An arginine in a surface loop is the most distinctive residue of this site, offering a binder a positive charge, a long aliphatic stem and an accessible backbone. It belongs to the target, a cold-shock protein from Hyphomicrobiales, and the binder was a 125-residue nanobody. None of the designs was made or assayed, so every structure and outcome here is a prediction.

Target sequence: MQPYSARAPAAVTPHGIFIQPDDGGADVFVHISAVERAGLRGLNDGQKIKYEIVQDRRSGKSSADNLSVD

Starting nanobody: QVQLVESGGGSVQAGGSLRLSCAASGQTSSIRTMGWFRQAPGKEREGVAALFVKFQTAYYADSVKGRFTVSLDNAKNTVYLQMNSLKPEDTALYYCAAATQYLLNMLSPEDYAYWGQGTQVTVSA

A model of the two together, with the target as the first chain:
Amino acid sequence: MQPYSARAPAAVTPHGIFIQPDDGGADVFVHISAVERAGLRGLNDGQKIKYEIVQDRRSGKSSADNLSVD
Amino acid sequence: QVQLVESGGGSVQAGGSLRLSCAASGQTSSIRTMGWFRQAPGKEREGVAALFVKFQTAYYADSVKGRFTVSLDNAKNTVYLQMNSLKPEDTALYYCAAATQYLLNMLSPEDYAYWGQGTQVTVSA
Repeated sequence: MQPYSARAPAAVTPHGIFIQPDDGGADVFVHISAVERAGLRGLNDGQKIKYEIVQDRRSGKSSADNLSVD
Repeated sequence: QVQLVESGGGSVQAGGSLRLSCAASGQTSSIRTMGWFRQAPGKEREGVAALFVKFQTAYYADSVKGRFTVSLDNAKNTVYLQMNSLKPEDTALYYCAAATQYLLNMLSPEDYAYWGQGTQVTVSA
């Protein structure tokens, strides 16, 4: 699956961050646990992030996971 | 590049209030996270409160929730810590800190790049 790219943060909450896809789509929520799994300690203003879209089987909601920064 | 100067410390009786100020100077437009930390003698430095400058989202240690409020005056490049209902265990040297990133663990001192010299708060029984 080919990763997407985005800029972060568009918004920050206690439970995660919103990122803005480079292709102009709607902001995507990244749960704090996904950010921690990627080993990130902080984000620069406008940080470029690669990610994959995963869907929660129960809720059907989409979220970003498998984050990486170069 | 960024200098931080704290003020407003002092001595109060338990139940009292103090307001600490942290004035930032230098390349202040690069600051993204600001935090308040404290260190009592013989203890490790601990996070008290922090905020993201752009979003003004605030976070607090459990021990101070409901008693302390962090706020920002962008025009003065100054962050405040309003401390109410003070207890003797709040006695410590209080530090202001800043980072140029949006820190994901905002109450962890090791991620902050810039530090003030501290202001003493003493709360007597």

Residues are numbered sequentially along each chain, without an antibody scheme. In the starting model, the binder's CDR3 lay along the target loop from Leu40 to Asp45, which includes that arginine, Arg41. CDR2 covered the target from Pro9 to Pro14, and CDR1 reached Asp45. Each mutant was built on and compared with the template, meaning the best design up to that point.

## Mutant 1: Y102K, D111Y

In CDR3, Tyr102 packed against the target's Pro9, Asn44 and Asp45, and hydrogen-bonded to Asp45 and the Leu43 backbone. The binder's Asp111 formed a salt bridge with Arg41. Predicted affinity was far lower with both replaced, and no reliable pose emerged. Losing the ring, the charge pair or both could have been responsible.

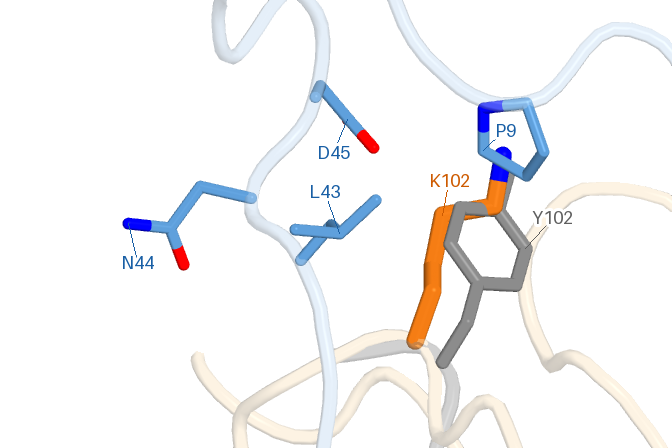
Y102K beside the target's Pro9, Leu43, Asn44 and Asp45, with the old side chain gray, the new one orange and target residues blue. In every panel, a dashed line is a polar contact in that particular model; the description keeps to bonds found in a majority of the models.

## Mutant 2: M34V, M106G

Neither Met34 in CDR1 nor Met106 in CDR3 touched the target consistently. The mutant outperformed the template in silico and replaced it. Val34 and Gly106 also stayed clear of the target, so contacts did not explain the gain. Either might have acted through loop shape.

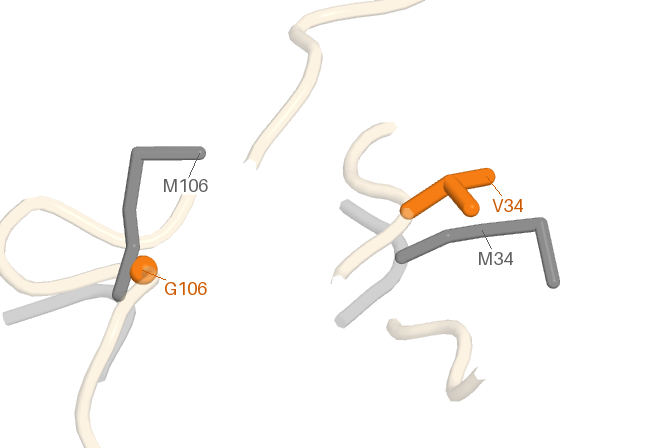
M34V and M106G, with no target residue close enough to draw.

## Mutant 3: E110W, D111W

In the new template, the CDR3 residues Glu110 and Asp111 both formed salt bridges with the target's Arg41. Substituting tryptophans was predicted to be damaging. Trp111 rested against the arginine, while Trp110 found no stable partner. Aromatic packing apparently could not make up for the lost charge pairing.

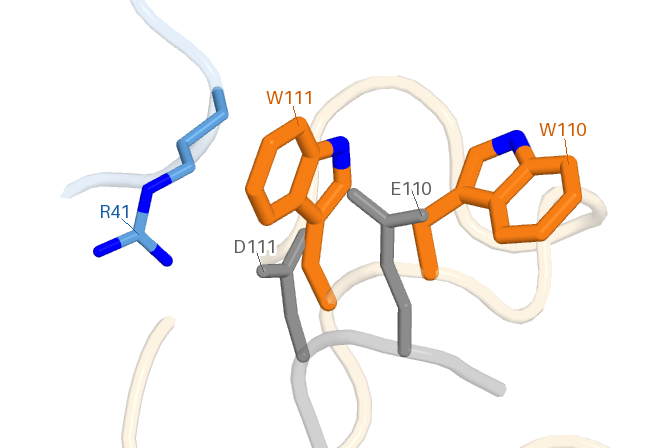
E110W and D111W near the target's Arg41.

## Mutant 4: F52L

Phe52 in CDR2 packed against the target's Val12. With leucine, predicted affinity was higher, and this mutant became the template. Leu52 kept the Val12 contact. Elsewhere, the binder's Leu104 traded Val35 for Leu43, and its Lys54 lost a salt bridge to Asp45. A smaller aliphatic group probably fitted the valine more comfortably than a rigid ring.

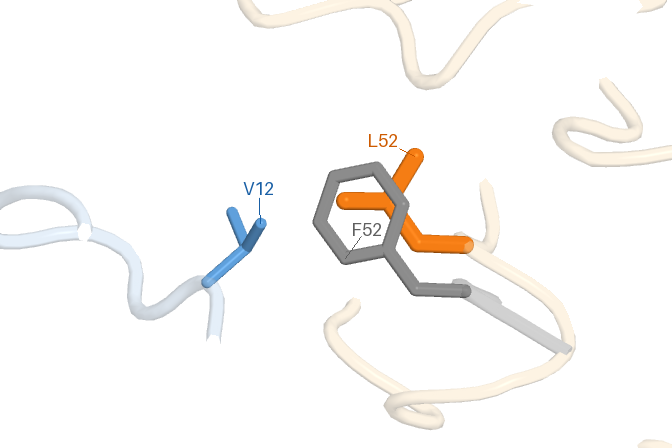
F52L beside the target's Val12.

## Mutant 5: Y102R, D111F

Tyr102 still spanned the target's Pro9 and Asn44–Asp45, and Asp111 still paired with Arg41. This mutant underperformed severely in silico and could not be placed with confidence. Arginine might seem a good partner for Asp45, but as in mutant 1, a cation at 102 did not offset the joint loss of ring and acid.

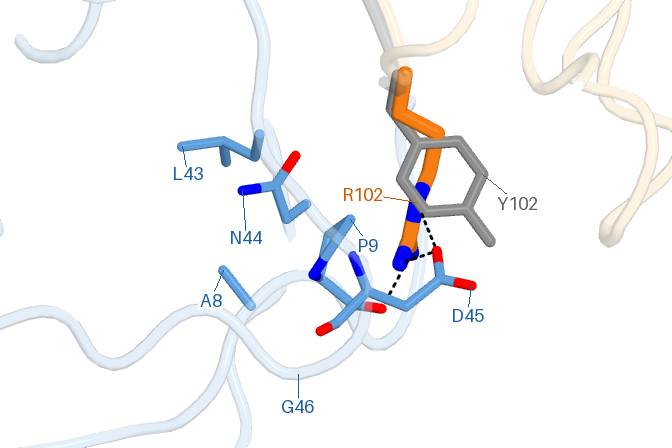
Y102R among the target's Ala8, Pro9 and Leu43 to Gly46.

## Mutant 6: R32N, N105H

Arg32 in CDR1 lay against the target's Asp45 in a salt bridge, while Asn105 in CDR3 only grazed Arg41. The pair lowered predicted affinity. Asn32 scarcely reached Asp45, and His105 hydrogen-bonded to the target's Glu36. The lost salt bridge was the likelier cause, though it was not tested alone.

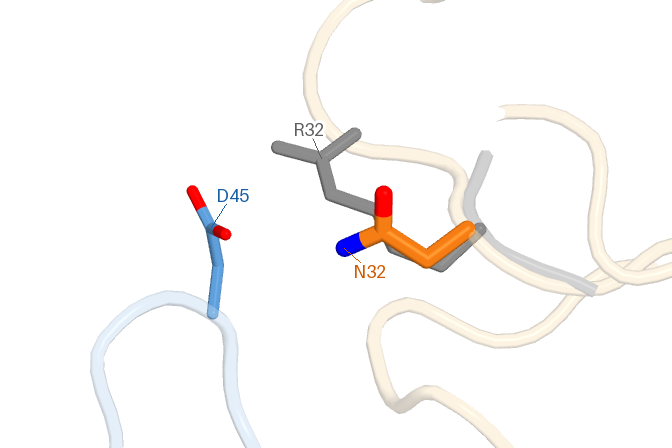
R32N near the target's Asp45.

## Mutant 7: R32K, N105R

The same two residues, one paired with Asp45 and one brushing Arg41, were replaced with cations. The change was predicted to be tolerated, and the template stayed. Lys32 kept the salt bridge and Arg105 added one to Glu36, while the binder's Leu104 shifted its packing toward the target's Ile32 and Val35. Alongside mutant 6, this suggested that positive charge mattered at position 32.

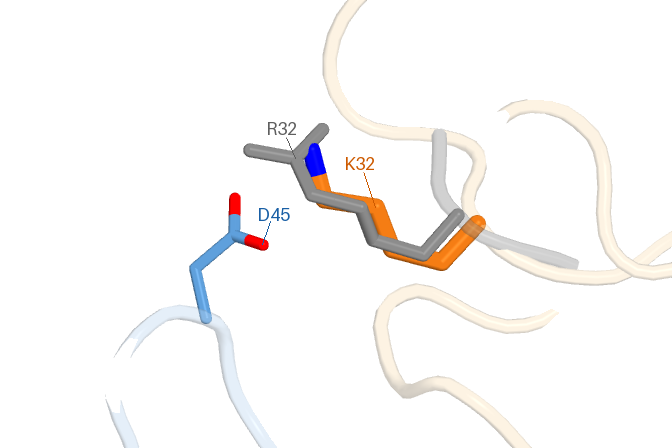
R32K near the target's Asp45.

## Mutant 8: L52R

Leu52 provided a nonpolar contact with the target's Val12. Arginine there was predicted to be highly damaging. It still touched Val12, but the binder's Thr57 lost its packing against Thr13 and Pro14, and Leu104 shifted. A long, charged group on this nonpolar patch probably paid a desolvation cost and disturbed CDR2.

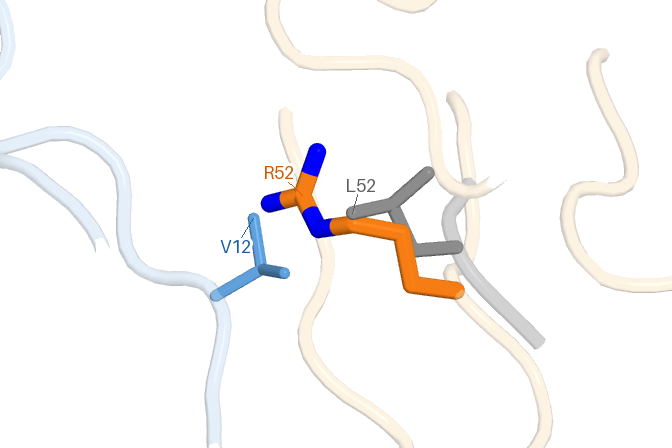
L52R beside the target's Val12.

## Mutant 9: L103P

Leu103 in CDR3 made only marginal contact with the target's Arg41 and Gly42. Predicted affinity fell sharply with proline. Its own contacts were equally faint, but the binder's Gln101 lost its packing on Gly42, and Tyr102 lost its packing on Asn44 and its hydrogen bond to Asp45. Proline restricts the backbone and probably bent this stretch out of register.

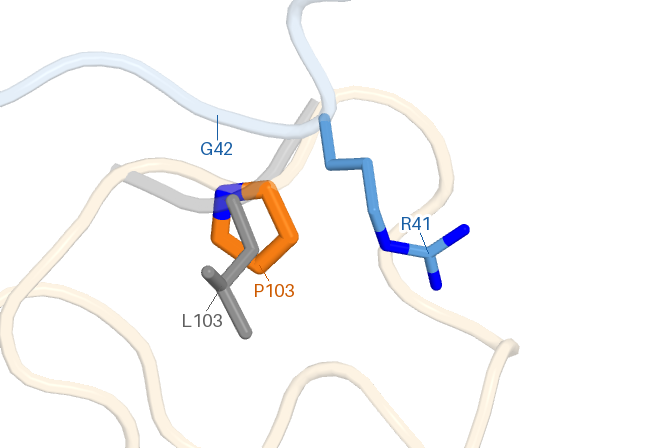
L103P near the target's Arg41 and Gly42.

## Mutant 10: L52I, Q56G

Within CDR2, Leu52 sat against the target's Val12, and Gln56 had no regular partner. The combination was predicted to be advantageous and was carried forward as the template. Ile52 retained Val12, Gly56 stayed off the target, and the binder's Tyr59 now packed against Pro14. Either isoleucine's branching or glycine's backbone freedom could have seated the loop better.

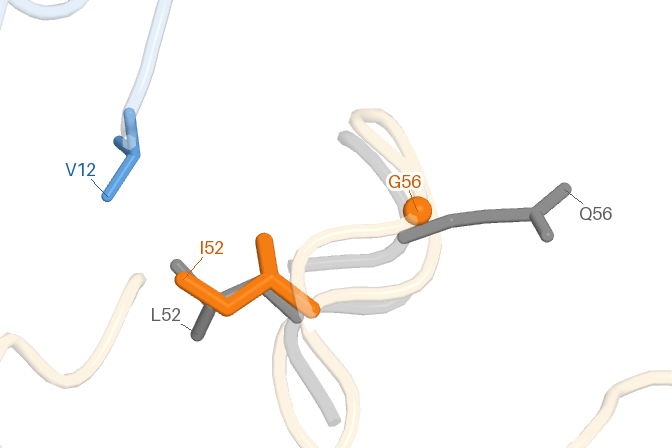
L52I and Q56G, with the target's Val12.

## Mutant 11: L107F, S108Y

In CDR3, Leu107 had no lasting target contact and Ser108 just brushed Arg41. Predicted affinity was essentially unchanged. Tyr108 packed against Arg41 and Phe107 remained unengaged, while the binder's Leu104 exchanged Leu40 for Val12. The ring may have added little to an arginine already held by two acids.

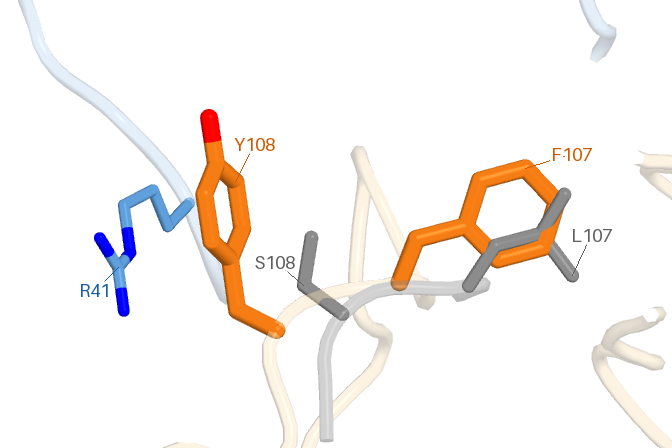
L107F and S108Y near the target's Arg41.

## Mutant 12: A58T, S108Y

Ala58 in CDR2 lightly touched the target's Pro14, as Ser108 did Arg41. The mutant matched the template in silico. Tyr108 again lay on Arg41, and Thr58 was no more engaged than alanine, suggesting that position 58 was peripheral.

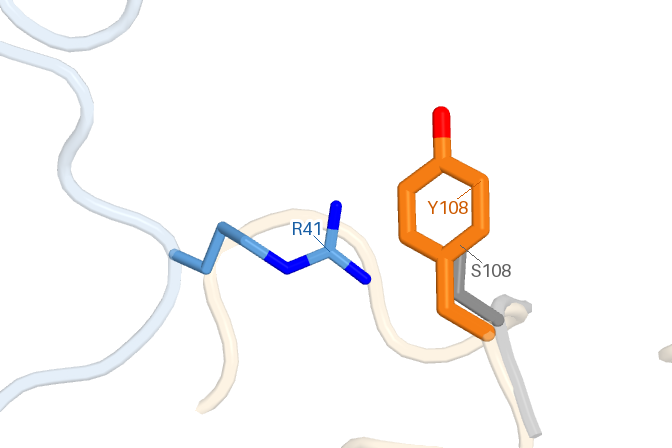
S108Y beside the target's Arg41.

## Mutant 13: N105G, S108Y

Asn105 and Ser108 both skirted the target's Arg41. Replacing them was predicted to be tolerated, without benefit. Gly105 lost contact, Tyr108 met the arginine, and the binder's Leu104 moved from Leu40 and Leu43 to Ile17. That leucine seemed able to use several neighboring nonpolar partners.

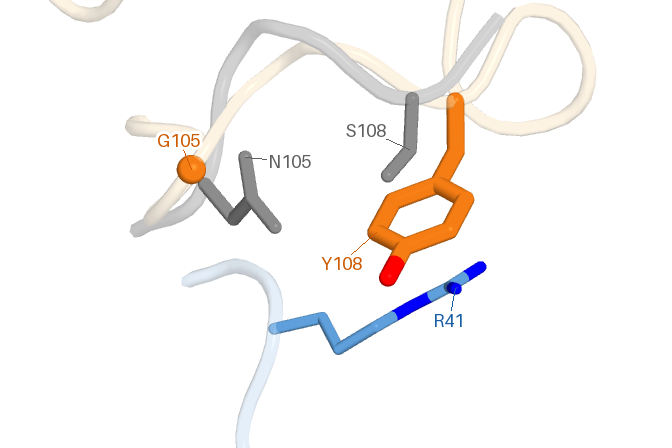
N105G and S108Y, with the target's Arg41.

## Mutant 14: Y102G, L104E

Tyr102 held its contacts with the target's Pro9 and Leu43 to Asp45. The binder's Leu104 packed among Leu40, Arg41 and Leu43, its backbone hydrogen-bonded to that of Arg41. Predicted affinity was much lower, with no dependable pose. Removing the ring and putting an acid on a nonpolar surface were both plausible causes.

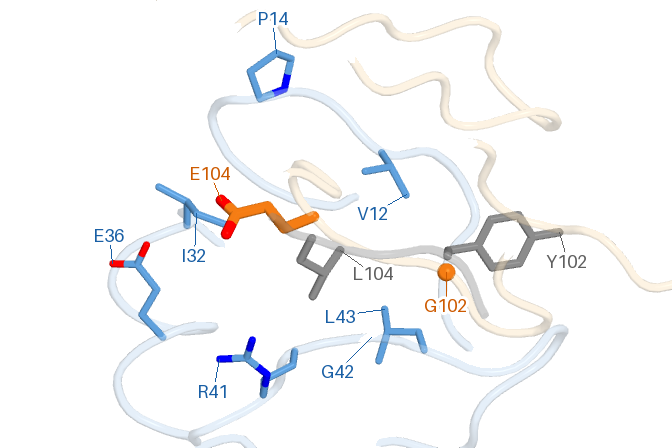
The Y102G, L104E mutant laid onto the template's pose, with the target's Val12, Pro14, Ile32, Glu36 and Arg41 to Leu43.

## Mutant 15: T100S, S108Y

Thr100 in CDR3 had no consistent target contact, and Ser108 hardly met Arg41. Predicted affinity stayed about level. Tyr108 packed as before and Ser100 remained off the target, so the threonine's methyl group appeared dispensable.

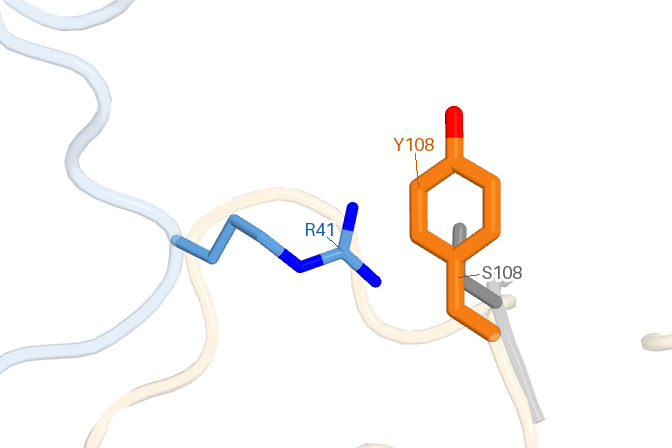
S108Y next to the target's Arg41.

## Mutant 16: S108Y

Ser108, at the fringe of the target's Arg41, was now changed alone. The mutation was predicted to be neutral. Tyr108 packed on Arg41 and the binder's Leu104 gained Val12, so added contact brought no evident advantage. This also implied that the mutations previously paired with S108Y had little effect.

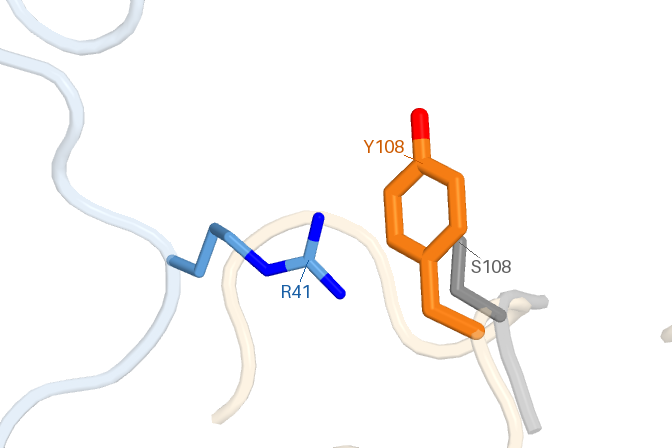
S108Y with the target's Arg41.

## Mutant 17: R32Q, L104R

Arg32 formed a salt bridge with the target's Asp45, and Leu104 nestled among Leu40, Arg41 and Leu43. The mutant underperformed in silico. Gln32 made only slight contact with Asp45. Arg104 kept the backbone bond to Arg41, packed against Ile32 and Val35, formed a salt bridge with Glu36 and hydrogen-bonded to the Leu40 backbone. These additions apparently did not compensate for losing the charge at 32, the leucine, or both.

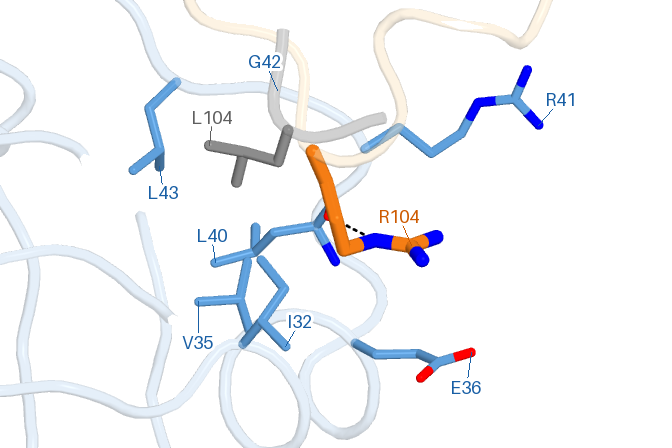
L104R among the target's Ile32, Val35, Glu36 and Leu40 to Leu43.

## Mutant 18: N105G

Asn105 had only a glancing contact with the target's Arg41. Glycine left predicted affinity about the same. The contact vanished, and the binder's Leu104 swapped Leu40 and Leu43 for Val35. The asparagine side chain seemed to contribute little.

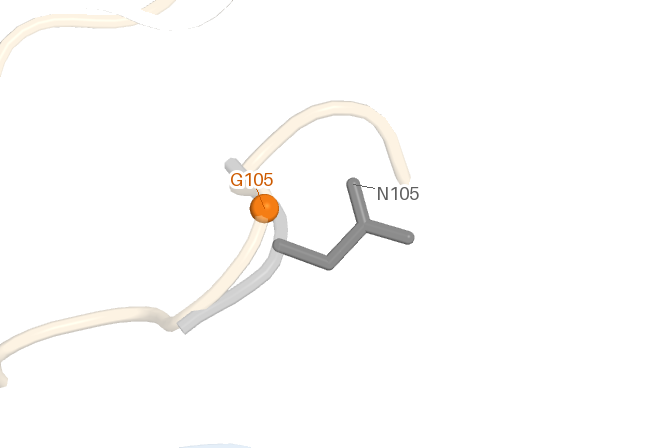
N105G, with no target residue close enough to draw.

## The final design and the target's preferences

Mutant 10 was the best design overall, carrying M34V, F52I (by way of leucine), Q56G and M106G. Its interface was modelled with confidence, and its predicted affinity was far higher than that of the starting nanobody.

Final nanobody: QVQLVESGGGSVQAGGSLRLSCAASGQTSSIRTVGWFRQAPGKEREGVAALIVKFGTAYYADSVKGRFTVSLDNAKNTVYLQMNSLKPEDTALYYCAAATQYLLNGLSPEDYAYWGQGTQVTVSA

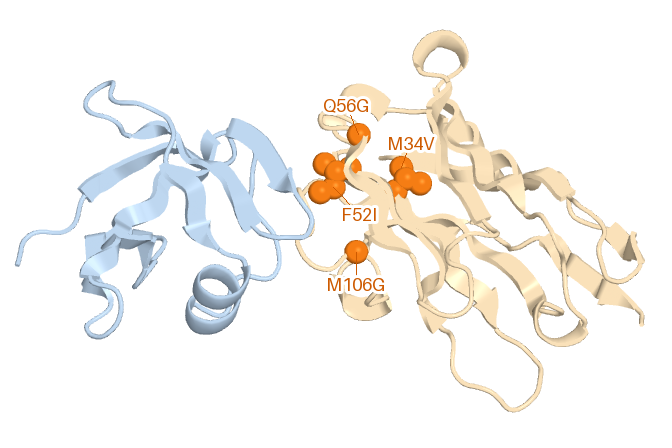
The final complex, with the target pale blue, the binder pale orange and the side chains that differ from the start as orange spheres.

The predictions favored a binder that complemented both charges of the target loop, with acids at 110 and 111 for Arg41 and arginine or lysine at 32 for Asp45. Between them, Tyr102 and Leu104 supplied aromatic and aliphatic packing and backbone hydrogen bonds to Leu43 and Arg41. Every mutant replacing either fared worse, although each also carried a second mutation. Against the target's Val12, position 52 favored a medium-sized aliphatic side chain. The binder's Phe55, Thr57, Tyr59 and Gln101 completed the interface but were never varied. Glycines at 56 and 106 and valine at 34 accompanied the gains without being isolated.

The predictions argued against arginine at 52, proline at 103, neutral amides at 32, charged residues at 102 or 104, and aromatics in place of the two acids. The substitutions tried at 58, 100, 107 and 108, and glycine at 105, offered no predicted gain, even where they added contacts.